A nanobody against a regulatory protein

The target is a regulatory protein, or possibly one domain of it: MPSFKIDLSTAVVFVATAPEPKMVNKKTGERAVDRETNASLSTVGLLVSDEGEGNLYQVTVPETGLPEGLTPGMPVRVVGLKARDWENEFNGQKRHGISFRAVALTAGA

The starting binder is a nanobody: QVQLVESGGGLVQAGGSLRLSCAASGSTFSIRFVGWYRQAPGKQRELVAAIILPSTIVYADSVKGRFTLSRDNAKNTVYLQMNSLKPEDTAVYYCNVYDEGDYWGQGTQVTVSS

The two are predicted to dock like this:
């Protein structure tokens, strides 16, 4: 599935919810990892304001790209944001969605 | 530093309304983000609504069309008008601001009975 680069040059981004570990299996504690780097992955809630419109996104970020101390309301810059559509089947039903992934977040105004 | 005072919580029947207030005092010059969060027993704290100054407002999907966030800059106060309340809206509601660190109020309980 192809991924698409997302242009945030006109956006302001804030942390909506602090990063949490992304799990493959919560019962075993198995963490999701980046297949290319083996870095553990986390998800972070981001509030993106662009041209007067705000949206909430859950974004996957390798932990090597997350600064310490991210808290709700903190402004951040997003490095390498990409979107990818996905499709699978769950309980006999086809599901579709868009996943978001970034290389890093940096603290900043 | 910033101090936050929440008010307006209480007990209300399903379908009813409440208005929460978050009054900010102290050094508020740099505040760009004001958020309302809620936490029900046994659940994680979740974003309900936020304003990015001067005027961008975002709502969680679960409250869109029922809750309205507004502000009164003269009073340094943000309001969350909650209409058509449901039992699943029962939670402690927290006001949050960010200004070189996060600041939280003590929370105000909202209980919606059926």
């Amino acid at each position: 599935m192809p991924s698409f680069k997302i242009d945030l040059s006109t956006a302001v981004v804030f942390v909506a919810t602090a990063p949490e570990p992304k799990m493959v299996n919560k019962k075993t504690g198995e963490r999701a990892v980046d297949r290319e780097t083996n870095a553990s992955l986390s998800t972070v809630g981001l509030l993106v304001s662009d041209e007067g419109e705000g949206n909430l996104y859950q974004v996957t970020v390798p932990e090597t790209g997350l600064p310490e101390g991210l808290t709700p309301g903190m402004p951040v810059r997003v490095v390498g944001l990409k979107a990818r559509d996905w499709e699978n089947e769950f309980n006999g039903q086809k599901r579709h969605g868009i996943s978001f992934r970034a290389v890093a977040l940096t603290a900043g105004a | 530093q910033v101090q936050l005072v929440e008010s307006g919580g209480g007990l209300v029947q399903a379908g009813g309304s409440l208005r929460l207030s978050c009054a900010a005092s102290g050094s508020t010059f740099s505040i760009r983000f004001v958020g309302w969060y809620r936490q029900a027993p046994g659940k994680q704290r979740e974003l309900v609504a936020a304003i990015i100054l001067p005027s961008t407002i975002v709502y969680a999907d679960s409250v869109k069309g029922r809750f309205t966030l507004s502000r009164d800059n003269a009073k340094n106060t943000v309001y969350l008008q909650m209409n058509s309340l449901k039992p699943e809206d029962t939670a402690v509601y927290y006001c949050n601001v960010y200004d070189e660190g996060d600041y939280w109020g003590q929370g105000t309980q909202v209980t919606v009975s059926s």

Residues are numbered sequentially along each chain, not by an antibody scheme. All structures and outcomes here are computed predictions, untested by experiment.

The site on the target combines strands bearing Phe14, Leu47 and Ser49 with a loop running from Thr71 to Pro75. From the binder's first two recognition loops, CDR1 and CDR2, Arg32, Phe33 and Ile52 gather around target Phe14, Val58 lies against target Leu47, and Thr56 hydrogen-bonds to target Ser49. Tyr98 and Asp102 of CDR3 meet the target loop. The binder's framework also takes part, through Tyr37, Gln44, Trp104 and its own Leu47. Each variant is made from the best design so far, called the working design.

The first variant carries V58I and Y59Q, and its predicted hold on the target is looser than that of the starting binder. Ile58 touches target Leu47, Gly54 and Asn55 just as valine does, and neither residue at binder position 59 makes a lasting contact. The contacts do not explain the loss, and the starting binder remains the working design.

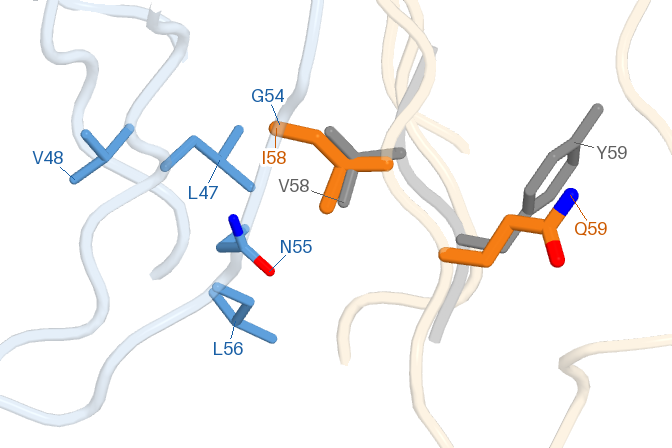
V58I and Y59Q near target Leu47, Gly54 and Asn55, with old side chains gray, new ones orange and target residues blue. Each close-up shows one of several predicted models, with close polar atoms joined by dashes; the discussion ignores those that don't recur across predictions.

The variant with A50L and V58I is predicted to lose much of its affinity. It cannot be placed reliably on the target and is set aside. Binder Ala50 only grazes target Leu47, and leucine may need more room than that position offers, although the extra bulk at position 58 could also contribute.

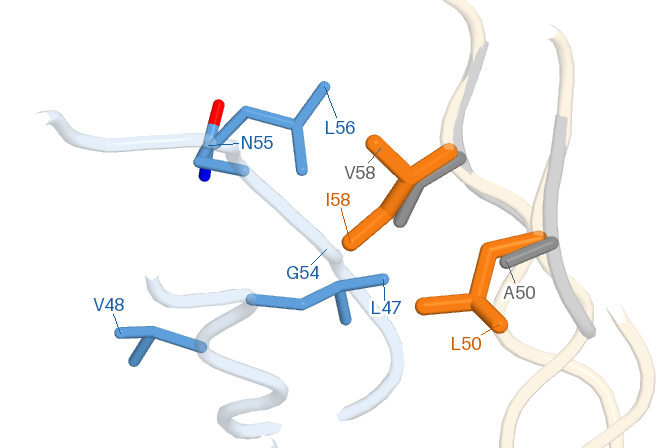
V58I and A50L laid onto the earlier design's pose, near target Leu47, Gly54 and Leu56.

Should F33N, T56L and D102Y be adopted, the target is expected to be held far more weakly, with no well-defined complex. In the working design, Phe33 covers target Phe14, Leu47 and Gly73, a nonpolar surface that a small amide probably suits poorly. Leucine also lacks the hydroxyl of binder Thr56, and tyrosine adds bulk where Asp102 meets target Thr71. None is kept.

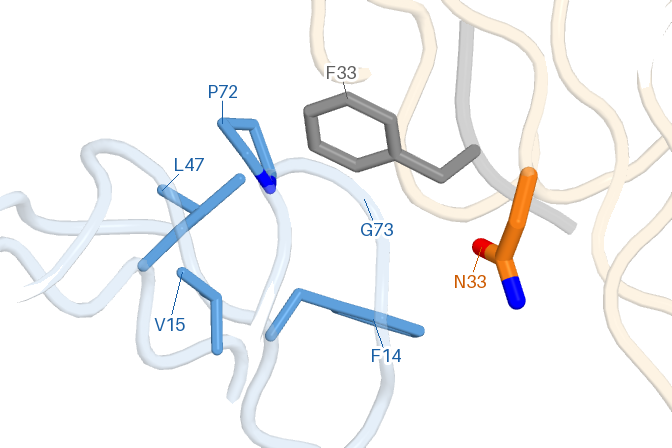
F33N beside target Phe14, Leu47 and Gly73.

With R32K and N96R, the modelled hold is far looser than the working design's, and the binding geometry becomes uncertain. Lysine keeps the charge of binder Arg32 but lacks its flat guanidinium group, which may suit target Phe14. Binder Asn96 only brushes target Pro72, so a long, charged arginine might crowd that loop. Both substitutions are dropped.

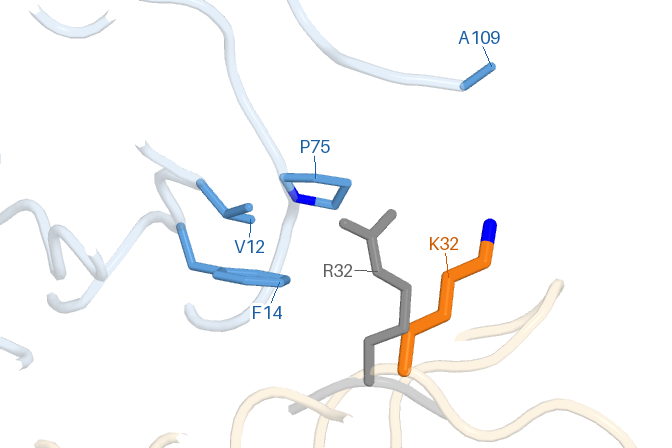
R32K near target Val12, Phe14 and Pro75.

The R32M, I52K and Y59I variant loses heavily in predicted affinity and has no dependable bound arrangement. Binder Ile52 ordinarily rests on target Phe14 and Leu47, where burying a lysine charge would probably be costly. Arg32 also touches target Phe14, while Tyr59 has no regular partner. Their effects cannot be separated, and the working design stands.

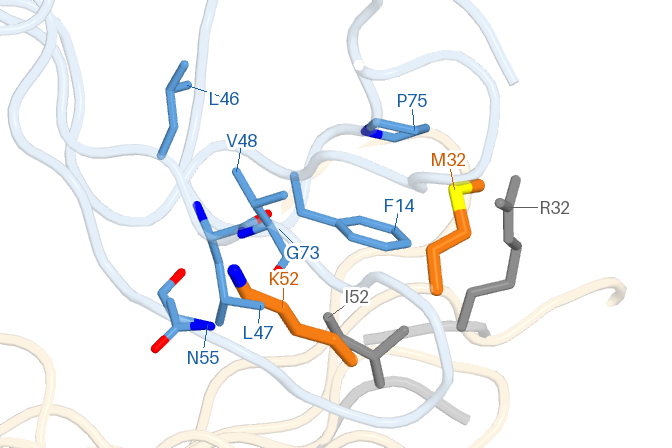
I52K and R32M laid onto the earlier design's pose, near target Phe14 and Leu47.

If F33Y, S55T and D102S are adopted, the target is predicted to be held more tightly. Tyr33 preserves the ring's contacts with target Phe14, Leu47 and Gly73, and binder position 55 stays unengaged. Where Asp102 leans on target Thr71, Ser102 hydrogen-bonds to the backbone of target Pro72. That bond is a plausible source of the gain, though it is not tested alone. This variant becomes the working design.

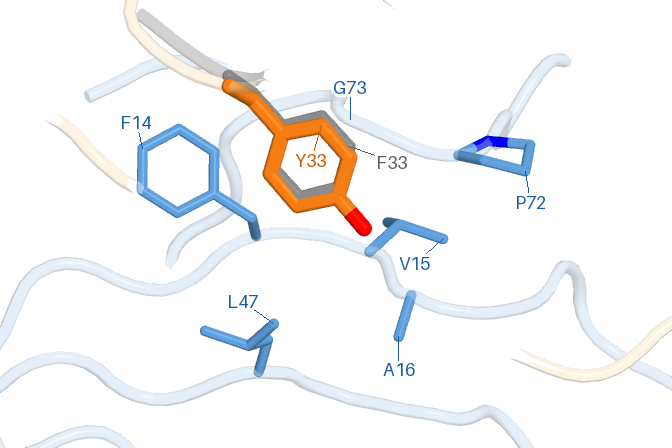
F33Y beside target Phe14, Leu47 and Gly73.

Judged against this new working design, the N96I and Y98S variant has a far looser predicted hold and is not kept. Ile96 settles against target Pro72, which asparagine scarcely reaches. However, Tyr98 spans target Gly73, Met74 and Pro75, and serine retains only Gly73. Losing the broad ring probably costs more than the closer contact at position 96 returns.

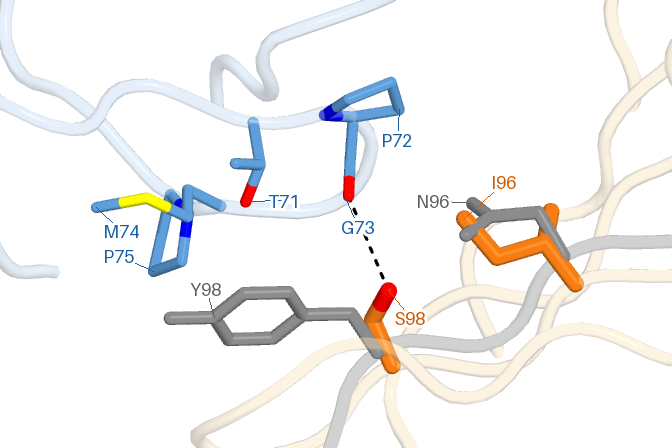
Y98S and N96I along the target loop from Thr71 to Pro75.

The variant combining R32K, Y33G and Y98W suffers a large loss of computed affinity, and no credible complex emerges. Glycine removes the whole side chain that covers target Phe14, Leu47 and Gly73, presumably leaving a hollow. Whether lysine could serve against target Phe14, or tryptophan along the target loop, cannot be read from this combination, which is discarded.

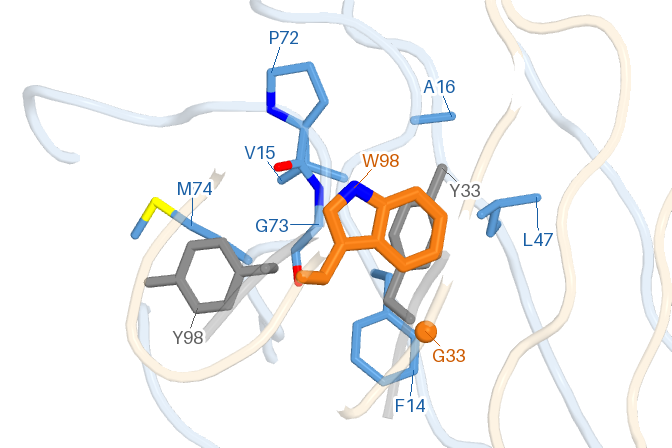
Y98W and Y33G near target Phe14, Leu47, Gly73 and Met74.

Should R32N, I52N and T56Y be made, the target is expected to be held much more weakly. The new contacts cannot be assigned with confidence. Short amides replace binder side chains that lie on target Phe14, which may leave that ring poorly covered, and a bulky tyrosine replaces the threonine bonded to target Ser49. The working design is unchanged.

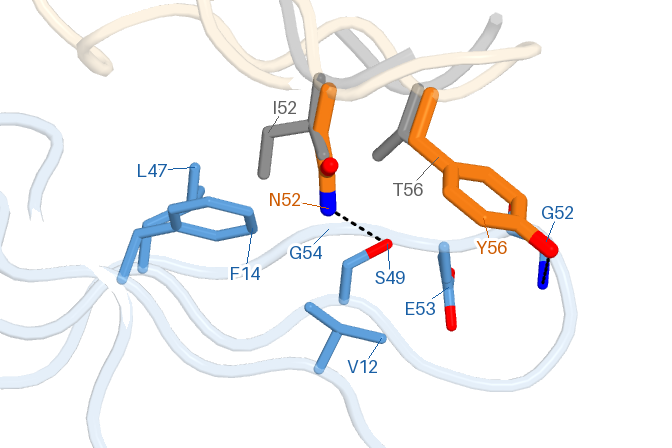
T56Y and I52N near target Phe14, Leu47, Ser49 and Glu53.

With V58T, N96Y and S102N, the modelled hold is looser. Thr58 keeps valine's partners, and Tyr96 both lies against target Pro72 and hydrogen-bonds to its backbone. Asn102, however, loses serine's bond to that backbone. Elsewhere, binder Arg32, Tyr98 and Trp104 lose contact with target Phe14, Pro75 and Pro72, respectively. The new bond seems to come at the expense of the surrounding fit, and the variant is set aside.

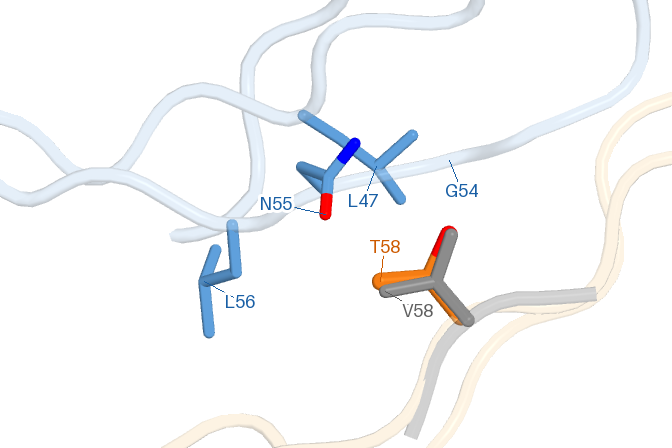
V58T beside target Leu47, Gly54 and Asn55.

The R32L, Y98A and S102Y variant is predicted to lose a great deal of affinity, and its placement is unresolved. Alanine cannot span target Gly73 to Pro75 as Tyr98 does, and tyrosine is probably too long to reproduce the bond from Ser102 to target Pro72. Replacing the arginine on target Phe14 may add to the cost. Nothing is carried forward.

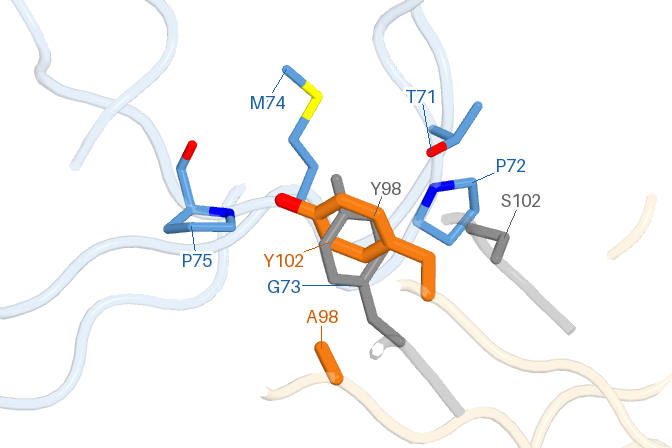
S102Y and Y98A along target Thr71 to Pro75.

If R32Q, Y33F and T56I are adopted, the target is expected to be held about equally tightly, so the working design stays. Gln32 still meets target Phe14, and Phe33 keeps tyrosine's contacts. Ile56 trades the hydrogen bond to target Ser49 for packing against target Gly52 and Glu53. Unless opposing effects cancel, neither that bond nor the hydroxyl of Tyr33 appears essential.

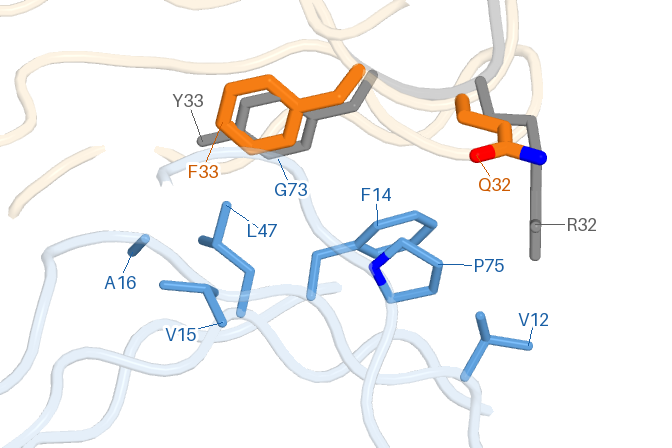
Y33F and R32Q near target Phe14, Leu47 and Gly73.

Judged against the working design, the P54G and I57K variant has a firmer predicted hold. Neither binder position engages the target steadily, before or after. Yet neighbouring Leu53 now rests on target Val12 and Phe14, while Arg32 eases off target Phe14 and Thr56 loses its bond to target Ser49. Exchanging rigid proline for flexible glycine may let CDR2 settle differently, although the lysine could also matter. Both substitutions enter the working design.

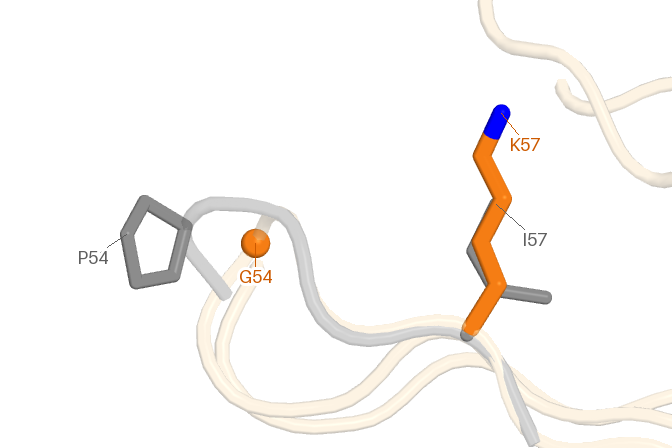
P54G and I57K, with no target residue close enough to be drawn.

The Y33H and S102R variant loses much of its modelled affinity and finds no reliable position on the target. Histidine is aromatic, but it is smaller and more polar than tyrosine and may cover target Phe14 and Leu47 less well. Arginine is unlikely to fit where the short Ser102 reaches the backbone of target Pro72. Neither is retained.

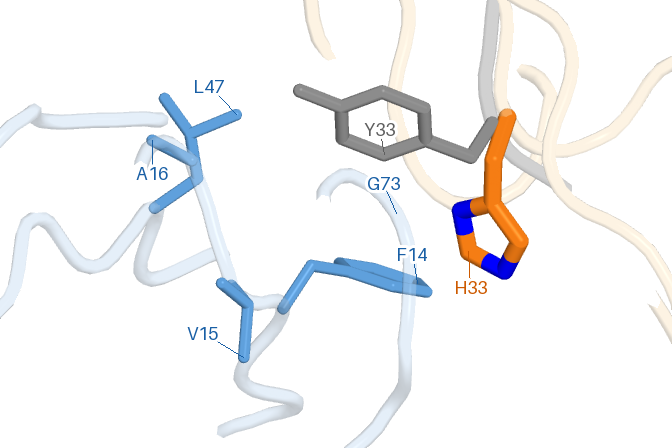
Y33H laid onto the earlier design's pose, beside target Phe14, Leu47 and Gly73.

Should R32Q, V34M and D99N be adopted, the target is predicted to be held about as tightly as before. Binder Arg32 by now only skims target Val12, Phe14, Pro75 and Ala109, and glutamine skims Phe14 alone. Binder positions 34 and 99 make no lasting contact in either form. Little changes at the interface, and the working design stands.

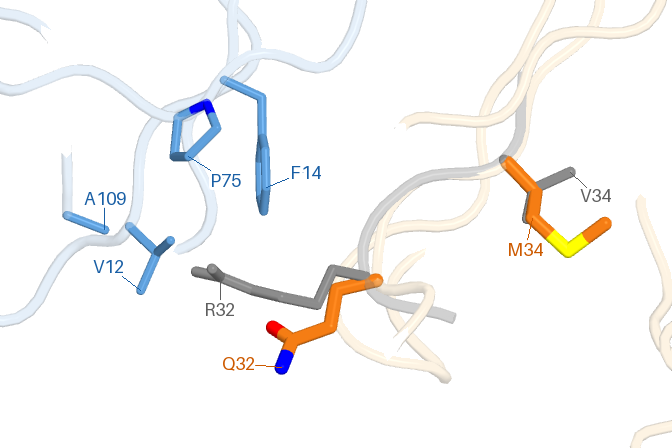
R32Q and V34M near target Val12, Phe14, Pro75 and Ala109.

With Y33R, T56L and V58P, the computed hold is far looser, and no trustworthy complex is obtained. Arginine would bring charge to the nonpolar patch under Tyr33. Proline may distort the binder backbone where Val58 meets target Leu47, Gly54 and Asn55, while the effect of replacing Thr56, now against target Glu53, is unclear. The variant is dropped.

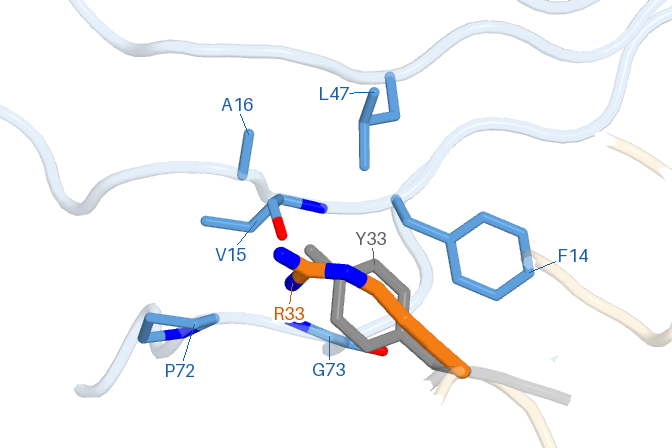
Y33R laid onto the earlier design's pose, near target Phe14, Leu47 and Gly73.

The I52V, N96V and D99N variant gains predicted affinity and is kept. Val52 retains target Phe14 and Leu47 but releases Ser49. Val96 gives up asparagine's faint contact with the target loop, and position 99 remains unengaged. Elsewhere, binder Arg32 returns to target Phe14 and hydrogen-bonds to the backbone of target Ala109, and Val58 reaches target Leu56, while binder Tyr33 and Leu47 both leave target Leu47. This suggests a small resettling of the interface, for which no single substitution can be credited.

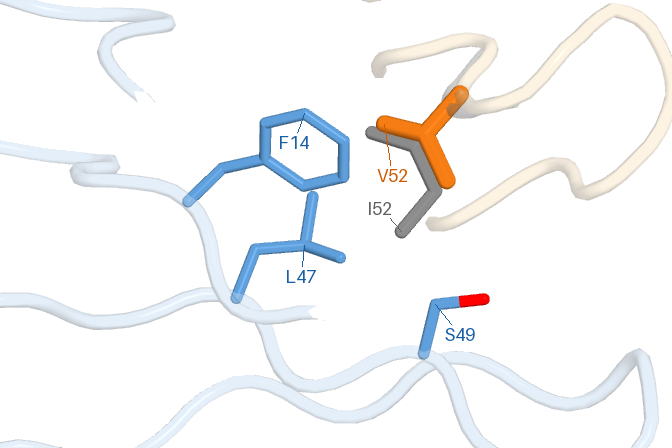
I52V beside target Phe14, Leu47 and Ser49.

This last variant is the best overall, carrying F33Y, I52V, P54G, S55T, I57K, N96V, D99N and D102S. It is predicted to bind far better than the starting nanobody, and its interface is modelled with confidence.

Its sequence is: QVQLVESGGGLVQAGGSLRLSCAASGSTFSIRYVGWYRQAPGKQRELVAAIVLGTTKVYADSVKGRFTLSRDNAKNTVYLQMNSLKPEDTAVYYCVVYNEGSYWGQGTQVTVSS

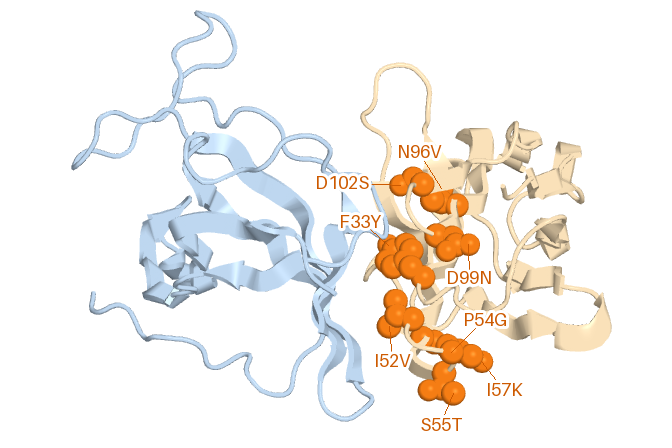
The final complex, with the target pale blue, the binder pale orange and side chains that differ from the start as orange spheres.

The predictions favor a binder that covers the target's nonpolar patch of Val12, Phe14 and Leu47. That means phenylalanine or tyrosine at binder position 33, valine or isoleucine at 52, and retention of Leu53 and Val58. Along the target loop from Thr71 to Pro75, they favor the broad ring of Tyr98 and a small hydrogen-bonding serine at 102. Binder positions 32 and 56 appear more forgiving, and substitutions outside the contact surface may help by repositioning their neighbours. The framework contacts, never varied here, complete the interface: Tyr37 with target Ala16 and Pro72, Gln44 with target Glu20, Leu47 with target Leu56, and Trp104 with target Pro72.

The predictions disfavor charged or small polar residues at binder positions 33 and 52, glycine or histidine at 33, a shortened side chain at 98, and bulky residues at 50, 96 or 102. Because every variant combines substitutions, each of these preferences remains an inference.